The starting design was a 93-residue minibinder that laid its β-sheet across the exposed aromatic face of a bacterial cold-shock domain (CSD) protein, with its first helix against a target loop.

Target sequence: MAQTGEVKFFNNDKGFGFIKPDDGGADIFVHISAVQESGLTGLNDAQKVSFDTEPDRRGKGPKAVNISVINA

Starting binder: GNPYLSEEELALLKADRLIERVRAIARAMGIDEKGLDIQAYYMYETEELALYVSMPDSPKNRAFLRRLIERYPALTPLKFKDSIILAGPVRLN

In silico complex, binder last:
């Protein structure tokens, strides 16, 4: 089931950012590759998003995948 | 060579080490670690760590972020609601 949250920041030049989940918990890492695989060119600060999480085999905790921008 | 530690395992060790170094700087400056959120992720394309530091906005916490920028000049400060954030790449070495 998809989660929702707000983009805390996304640096398109550096290719990563973090999402604050609406349900609480730790902020969720997002890499530009997952953004592009979701059909988006990038994300913007404060943007409301829907996303799934997957374990990041190379990092400490979940990463965001299947990202969509949502209208409130 | 002798690859008993994968590149991923080495990156995770360096991420832990980076987080502890940032916390050590915070302790030396008397920063309240209870409000300090530090995360590090490995970025394969650039072979760097994505460092993320978030805390409540205060003059003392801003001074801490300035000290971190002196140490890690590629980090970028930003503001999110009542928090200040420092985030960016840190080279593995």
């Amino acid at each position: 089931m998809a989660q929702t949250g707000e983009v805390k920041f996304f640096n398109n030049d550096k290719g990563f950012g973090f999402i604050k989940p609406d349900d609480g918990g730790a902020d969720i890492f997002v890499h530009i590759s997952a953004v592009q695989e979701s059909g988006l060119t990038g994300l913007n600060d404060a943007q409301k998003v829907s996303f799934d999480t997957e374990p990041d085999r190379r990092g400490k905790g979940p990463k965001a995948v299947n990202i969509s921008v949502i209208n409130a | 060579g002798n690859p008993y530690l994968s590149e991923e395992e080495l990156a995770l060790l360096k991420a832990d080490r980076l987080i502890e170094r940032v916390r050590a700087i915070a302790r030396a400056m008397g920063i309240d670690e209870k409000g300090l959120d530090i995360q590090a992720y490995y970025m394969y394309e650039t072979e760097e760590l994505a460092l993320y530091v978030s805390m409540p906005d205060s003059p003392k916490n801003r001074a801490f972020l300035r000290r971190l920028i002196e140490r890690y000049p590629a980090l970028t400060p930003l503001k999110f609601k009542d928090s200040i954030i420092l985030a960016g790449p840190v080279r593995l070495n």

Every structure and binding outcome here was computed, and none was measured.

Binder residues Q39, Y41, M43, A50, Y52, L78 and A87 covered the target's F9, F16, F18 and F29. Binder E8, L12, Y42 and Y44 gathered around R58 in the target's basic loop, and binder D16 formed a salt bridge with K60 in the same loop. Across the site, binder F80 lay against target E6, K8 and K20. Each candidate was made from the best design so far, which I'll call the parent sequence, and compared with it. Substitutions always refer to the binder.

The modeled complex suggested that E7→D did not change binding. Neither acid made a lasting contact with the target from this spot on helix 1, so the shorter side chain apparently had little to lose.

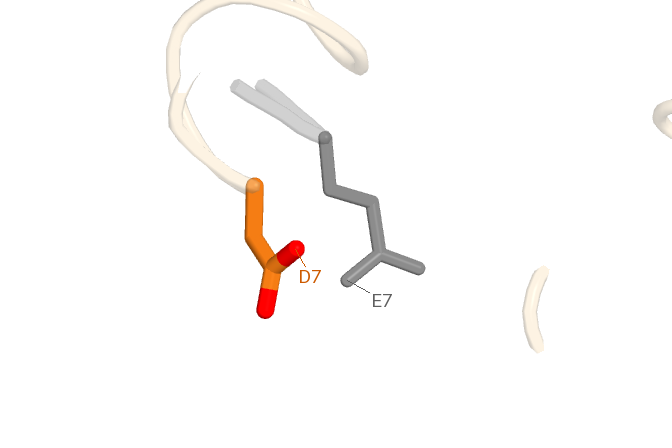
E7→D, with the old side chain gray and the new one orange; target residues, otherwise blue, are too distant to appear. Throughout, dashed lines are the polar contacts of just the one model drawn; some don't hold up in repeat predictions, and the text doesn't count them.

Y44→M was predicted to be neutral for binding. The loop tyrosine had both leaned on target R58 and hydrogen-bonded to it. Methionine kept only the packing, which suggested that the bond contributed little.

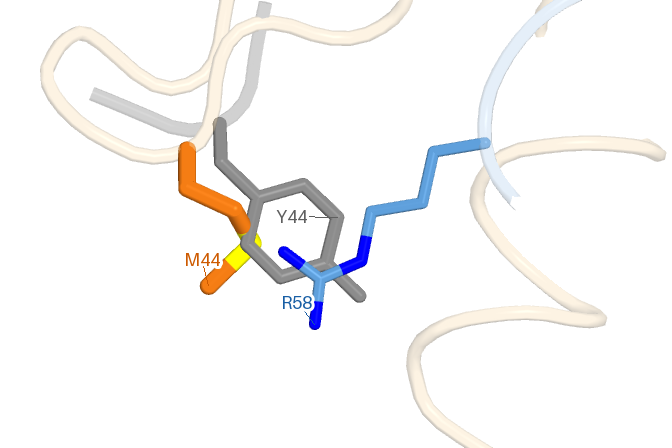
Y44→M beside target R58.

All told, the E45→I candidate bound no differently in the model. Both side chains only grazed target H31, probably leaving isoleucine too little surface to bury.

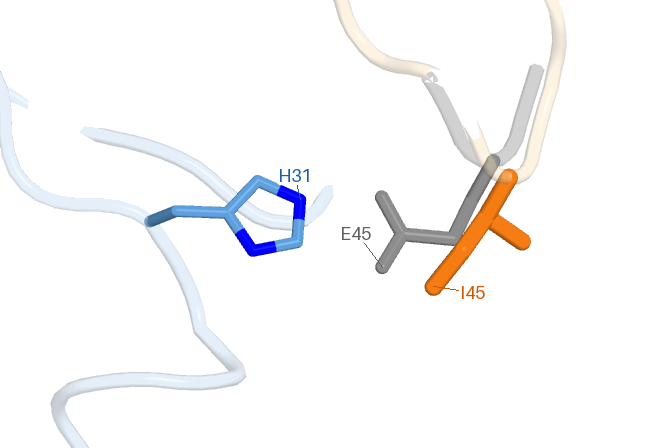
E45→I near target H31.

The I85→L candidate was expected to bind as well as the parent sequence. Isoleucine on strand 4 had brushed target K8 and F9, while leucine settled more fully against K8, to no evident benefit.

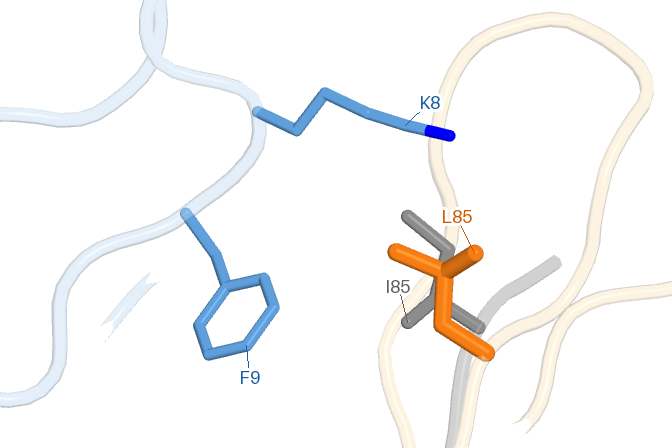
I85→L with target K8 and F9.

Modeling indicated that E45→N left binding unchanged. Asparagine remained at the fringe of target H31, and binder L12 picked up a contact with target R57. Acidic, hydrophobic and neutral polar residues had now served equally at position 45.

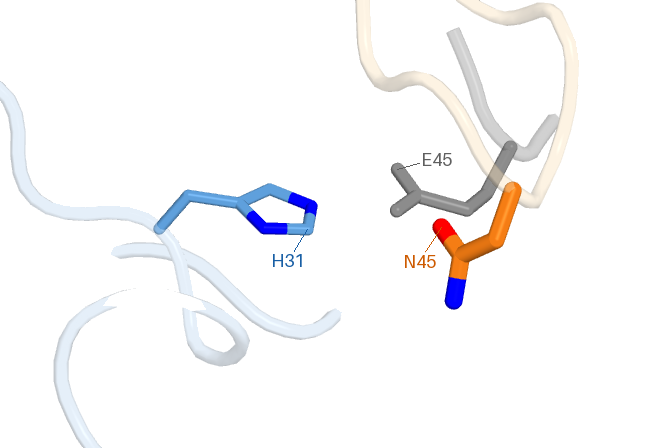
E45→N near target H31.

For predicted binding, Y44→I was neutral. The branched side chain gave up the hydrogen bond and most of the contact with target R58, further evidence that the interface did not depend on this tyrosine.

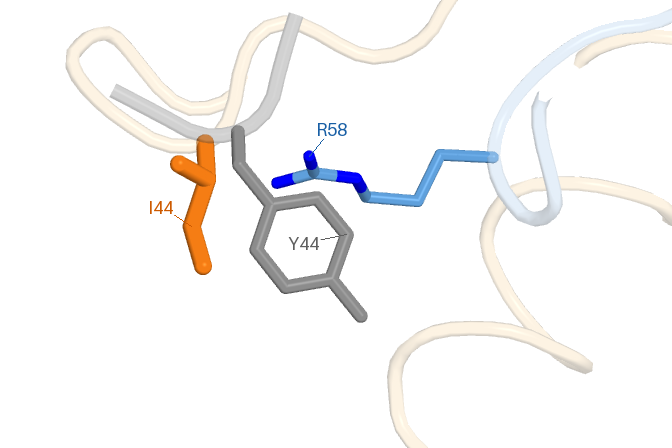
Y44→I beside target R58.

Overall, the Y44→F candidate showed no change in computed binding. Removing the hydroxyl removed the hydrogen bond to target R58 but left the ring against it. Binder E8 also stopped packing against that arginine, without apparent cost.

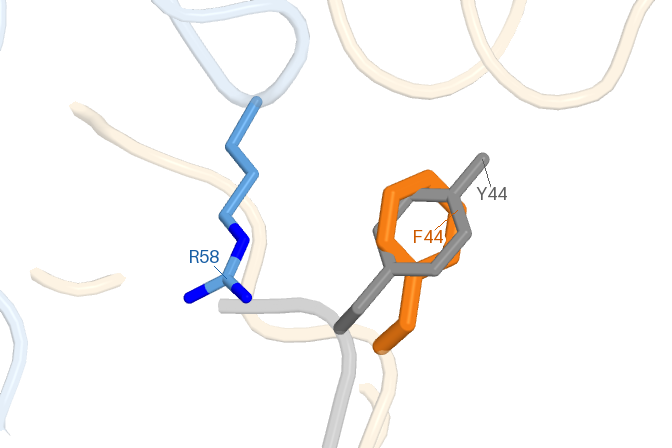
Y44→F beside target R58.

The L49→Y/F80→R candidate was expected to match the parent sequence in affinity. Position 49 had no persistent target contact either way. Arginine traded the phenylalanine's packing against target E6, K8 and K20 for a hydrogen bond to the K8 backbone, and binder I85 closed in on K8. These changes may have offset one another.

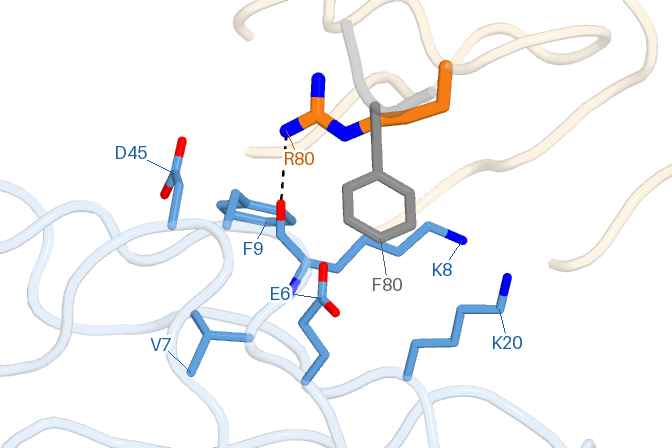
F80→R among target E6, K8, F9 and K20.

The modeled complex suggested that I85→V made no difference to binding. The smaller valine only skimmed target K8, and binder E8 lost its packing against target R58. No substitution had been kept, so the starting design was still the parent sequence.

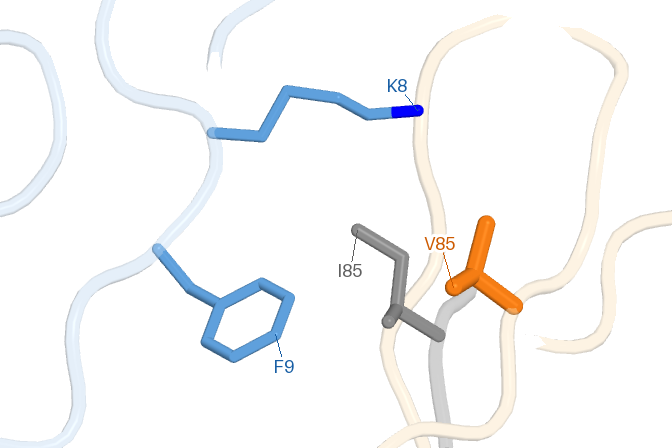
I85→V with target K8 and F9.

Y41→H/Y42→K was predicted to be strongly beneficial, and it became the parent sequence. On strand 1, Y41 had rested against target F18, F29 and G61. Histidine let go of F18, kept the others and hydrogen-bonded to target D56. Lysine preserved the packing against target R58 despite their like charges, and its backbone now hydrogen-bonded to that of R58.

Elsewhere, binder L12 and A15 gained contact with target K60, binder D37 bonded to the backbone of target D27, and binder Y44 came away from R58. A closer fit between strand and target loop plausibly explained the gain, though neither substitution was tested alone.

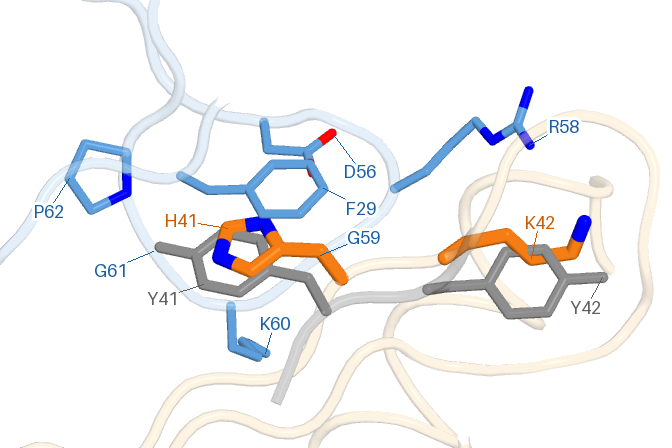
Y41→H/Y42→K with target F29, D56 and the R58 to P62 segment.

All told, the A40→Q/K42→R candidate bound far more weakly in the model and was dropped. Position 40 kept its backbone hydrogen bond with target K60. Arginine still lay against the like-charged target R58, but the backbone bond there was gone, as was the packing of binder A11 against R58 and binder D16 against K60. The pair seemed to have unseated the loop.

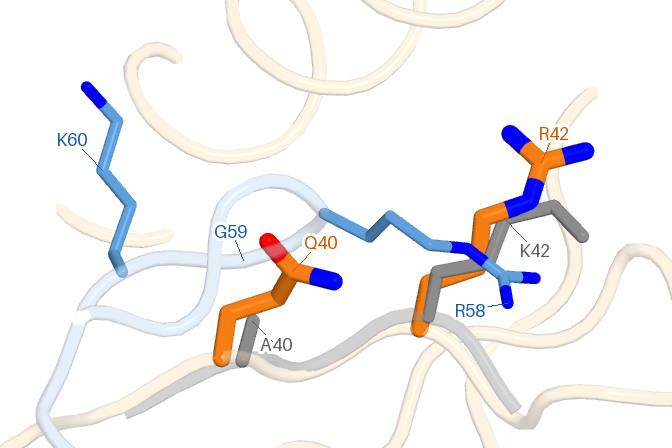
A40→Q/K42→R with target R58, G59 and K60.

The D16→E/H41→Y candidate was expected to bind much less tightly than the parent sequence. Glutamate retained the salt bridge and packing with target K60. Tyrosine reached target F18 again and bonded to the backbone of target P62, but lacked histidine's hydrogen bond to D56. Although binder Y44 returned to R58, binder A11, A15 and I19 lost their hold on the target loop. Either larger side chain could have eased the helix away.

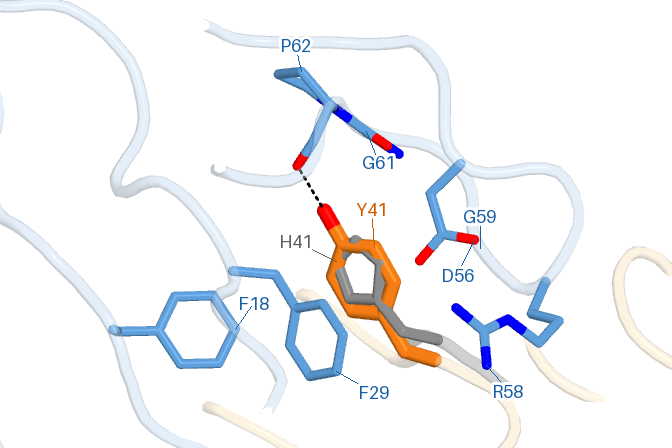
H41→Y with target F18, F29, D56 and P62.

The modeled complex suggested that S83→E tightened binding, and it was carried forward. Serine on strand 4 had made no stable target contact, whereas glutamate formed salt bridges with target K8 and K20. Reaching those lysines apparently outweighed repulsion from nearby target D27.

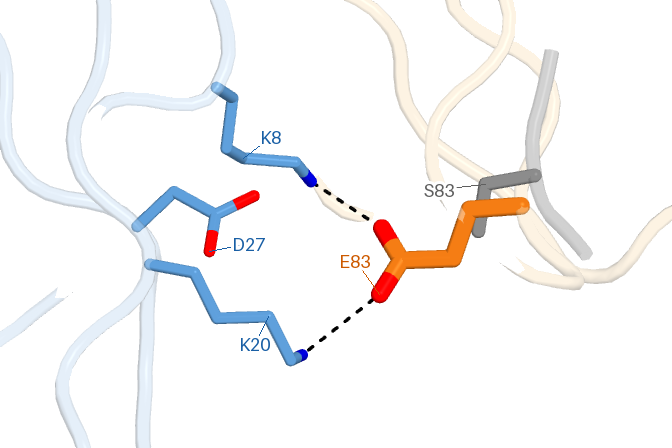
S83→E with target K8, K20 and D27.

For predicted binding, H41→Q was strongly detrimental. Glutamine touched target F29 and G59 but lost G61 and the hydrogen bond to D56, while binder L12 and A15 slipped off target K60. This candidate isolated position 41, and it implied that polarity alone was insufficient. Histidine's compact ring probably held a hydrogen-bonding group in place as a flexible amide could not.

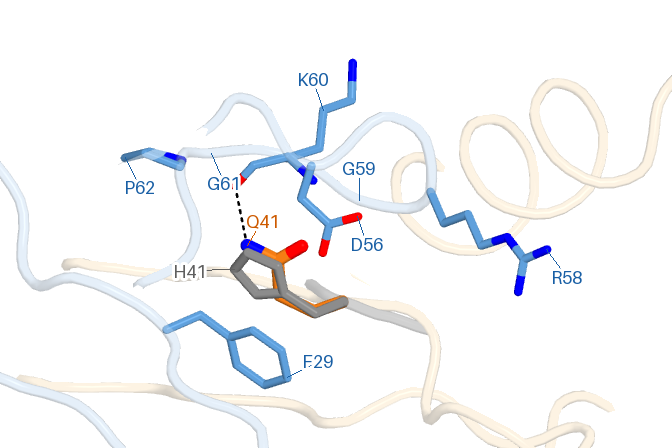
H41→Q with target F29, D56, G59 and G61.

On balance, the P89→L candidate bound more strongly in the model and became the parent sequence. Proline on strand 4 had scarcely reached target K14. Leucine nestled against both K14 and F16, while binder A87 gained contact with target F16 and binder M43 with target H31. The longer hydrophobic side chain likely covered the edge of the aromatic patch and the lysine's aliphatic stem.

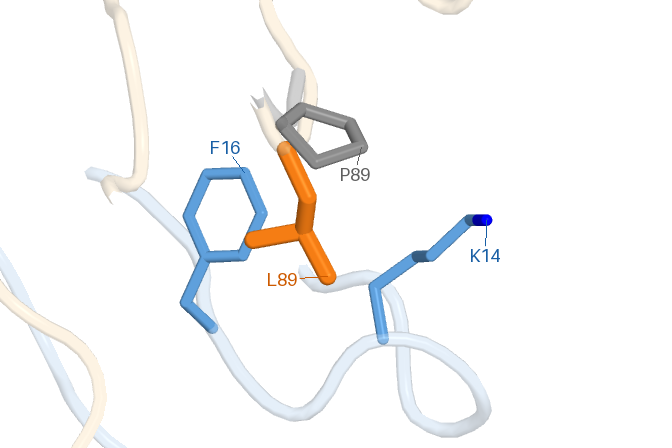
P89→L with target K14 and F16.

The Q39→L candidate was expected to bind far less tightly than the parent sequence. Leucine still met target F18 but could not replace glutamine's hydrogen bond to the backbone of target D27. The bonds from binder D37 to that backbone and from binder S54 to target K8 vanished too. Even beside an aromatic residue, this strand 1 position seemed to need its polar group to support a wider network.

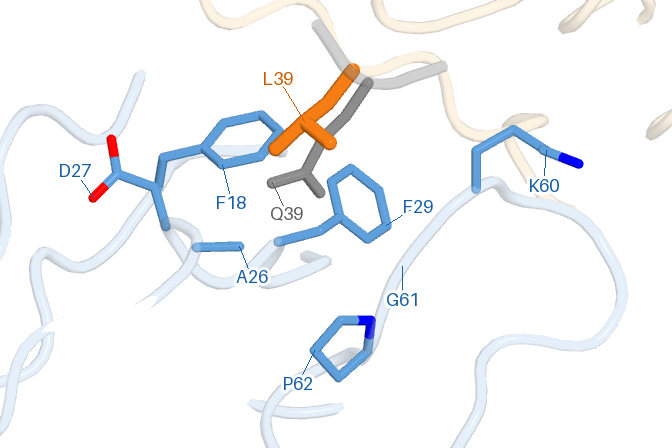
Q39→L with target F18, D27 and F29.

Modeling indicated that E83→Y loosened binding. Tyrosine made only glancing contact with target K8 and K20, and new packing between binder E7 and target R58 did not make up for the lost salt bridges. With serine and tyrosine both inferior to glutamate, charge was the likely requirement.

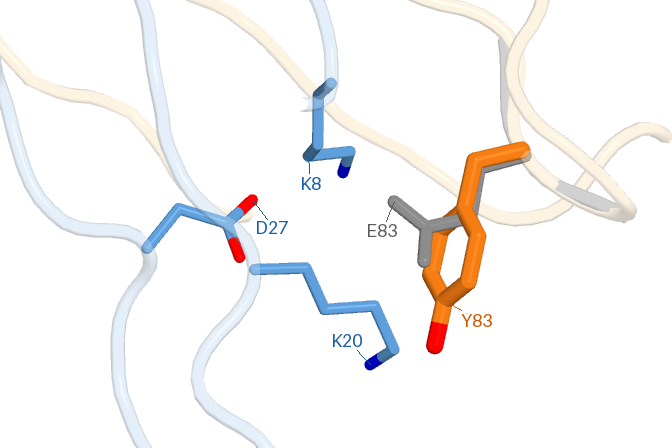
E83→Y with target K8, K20 and D27.

A40→Y/Y52→R was predicted to be highly detrimental. Tyrosine at 40 pressed against target G59 and K60, but the backbone hydrogen bond to K60 was lost. On strand 2, arginine stayed over target F9 and F18, exchanging hydrogen bonds to target K8 and D27 for a D27 salt bridge and a positive charge near K8. Helix 1 contacts with the target loop also shifted. Broken backbone pairing, repulsion or both could have been responsible.

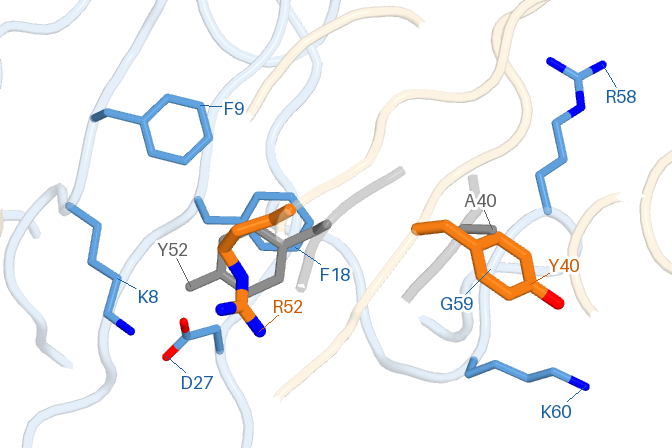
A40→Y/Y52→R with target K8, F9, F18, D27, G59 and K60.

All told, the H41→L/M43→F candidate bound far more weakly in the model. Phenylalanine added target F16 to the H31 contact that methionine had made. Leucine, like glutamine before it, touched target F29 and G59 but lost D56 and G61, and binder E7, A11 and D16 lost contacts with the target loop. That resemblance pointed toward position 41, although a cost from F43 could not be excluded.

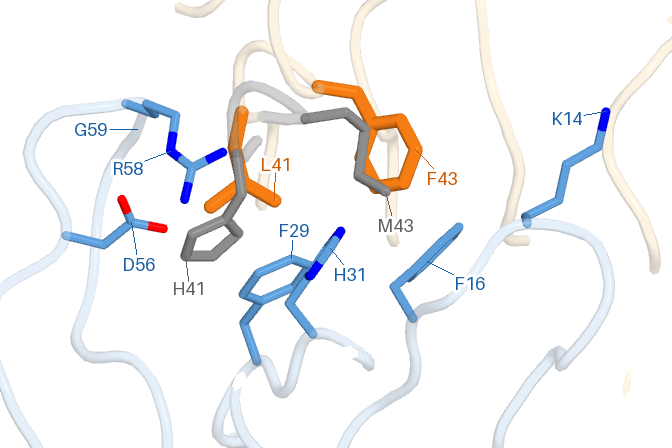
H41→L/M43→F with target F16, F29, H31 and D56.

The best design carried Y41→H/Y42→K/S83→E/P89→L. It was predicted to bind far better than the start, and its interface was modeled with confidence.

Final binder: GNPYLSEEELALLKADRLIERVRAIARAMGIDEKGLDIQAHKMYETEELALYVSMPDSPKNRAFLRRLIERYPALTPLKFKDEIILAGLVRLN

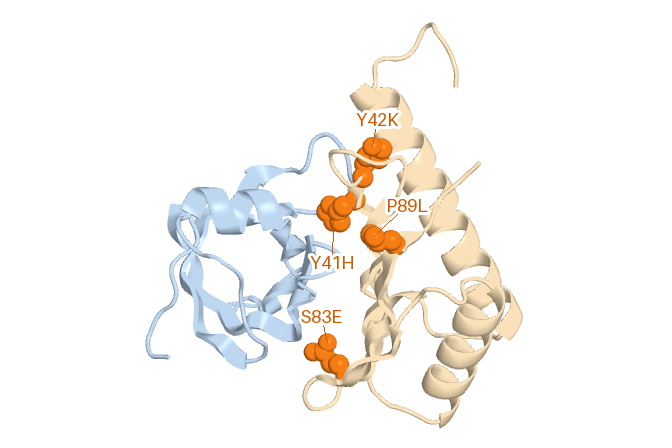
The final complex, with the target pale blue, the binder pale orange and the side chains that differ from the start as orange spheres.

For this target, the predictions favored a sheet that covered the exposed phenylalanines while satisfying the polar groups around them. On the binder, that meant histidine at 41 against target F29 and D56, glutamine at 39 bonded to the target D27 backbone, an acid at 83 reaching target K8 and K20, and a hydrophobic side chain such as leucine at 89 against target K14 and F16. The favored design also kept binder Y52 over target F9 and F18, and paired the backbone at binder positions 40 and 42 with target K60 and R58, with helix 1 alongside, though the evidence there came from double substitutions.

Binder positions 7, 44, 45 and 85 were indifferent to the changes tried in the starting design. The predictions argued against replacing H41, removing the charge at 83, or trading the hydrogen bonds of strand 1 for bulk or hydrophobic contact.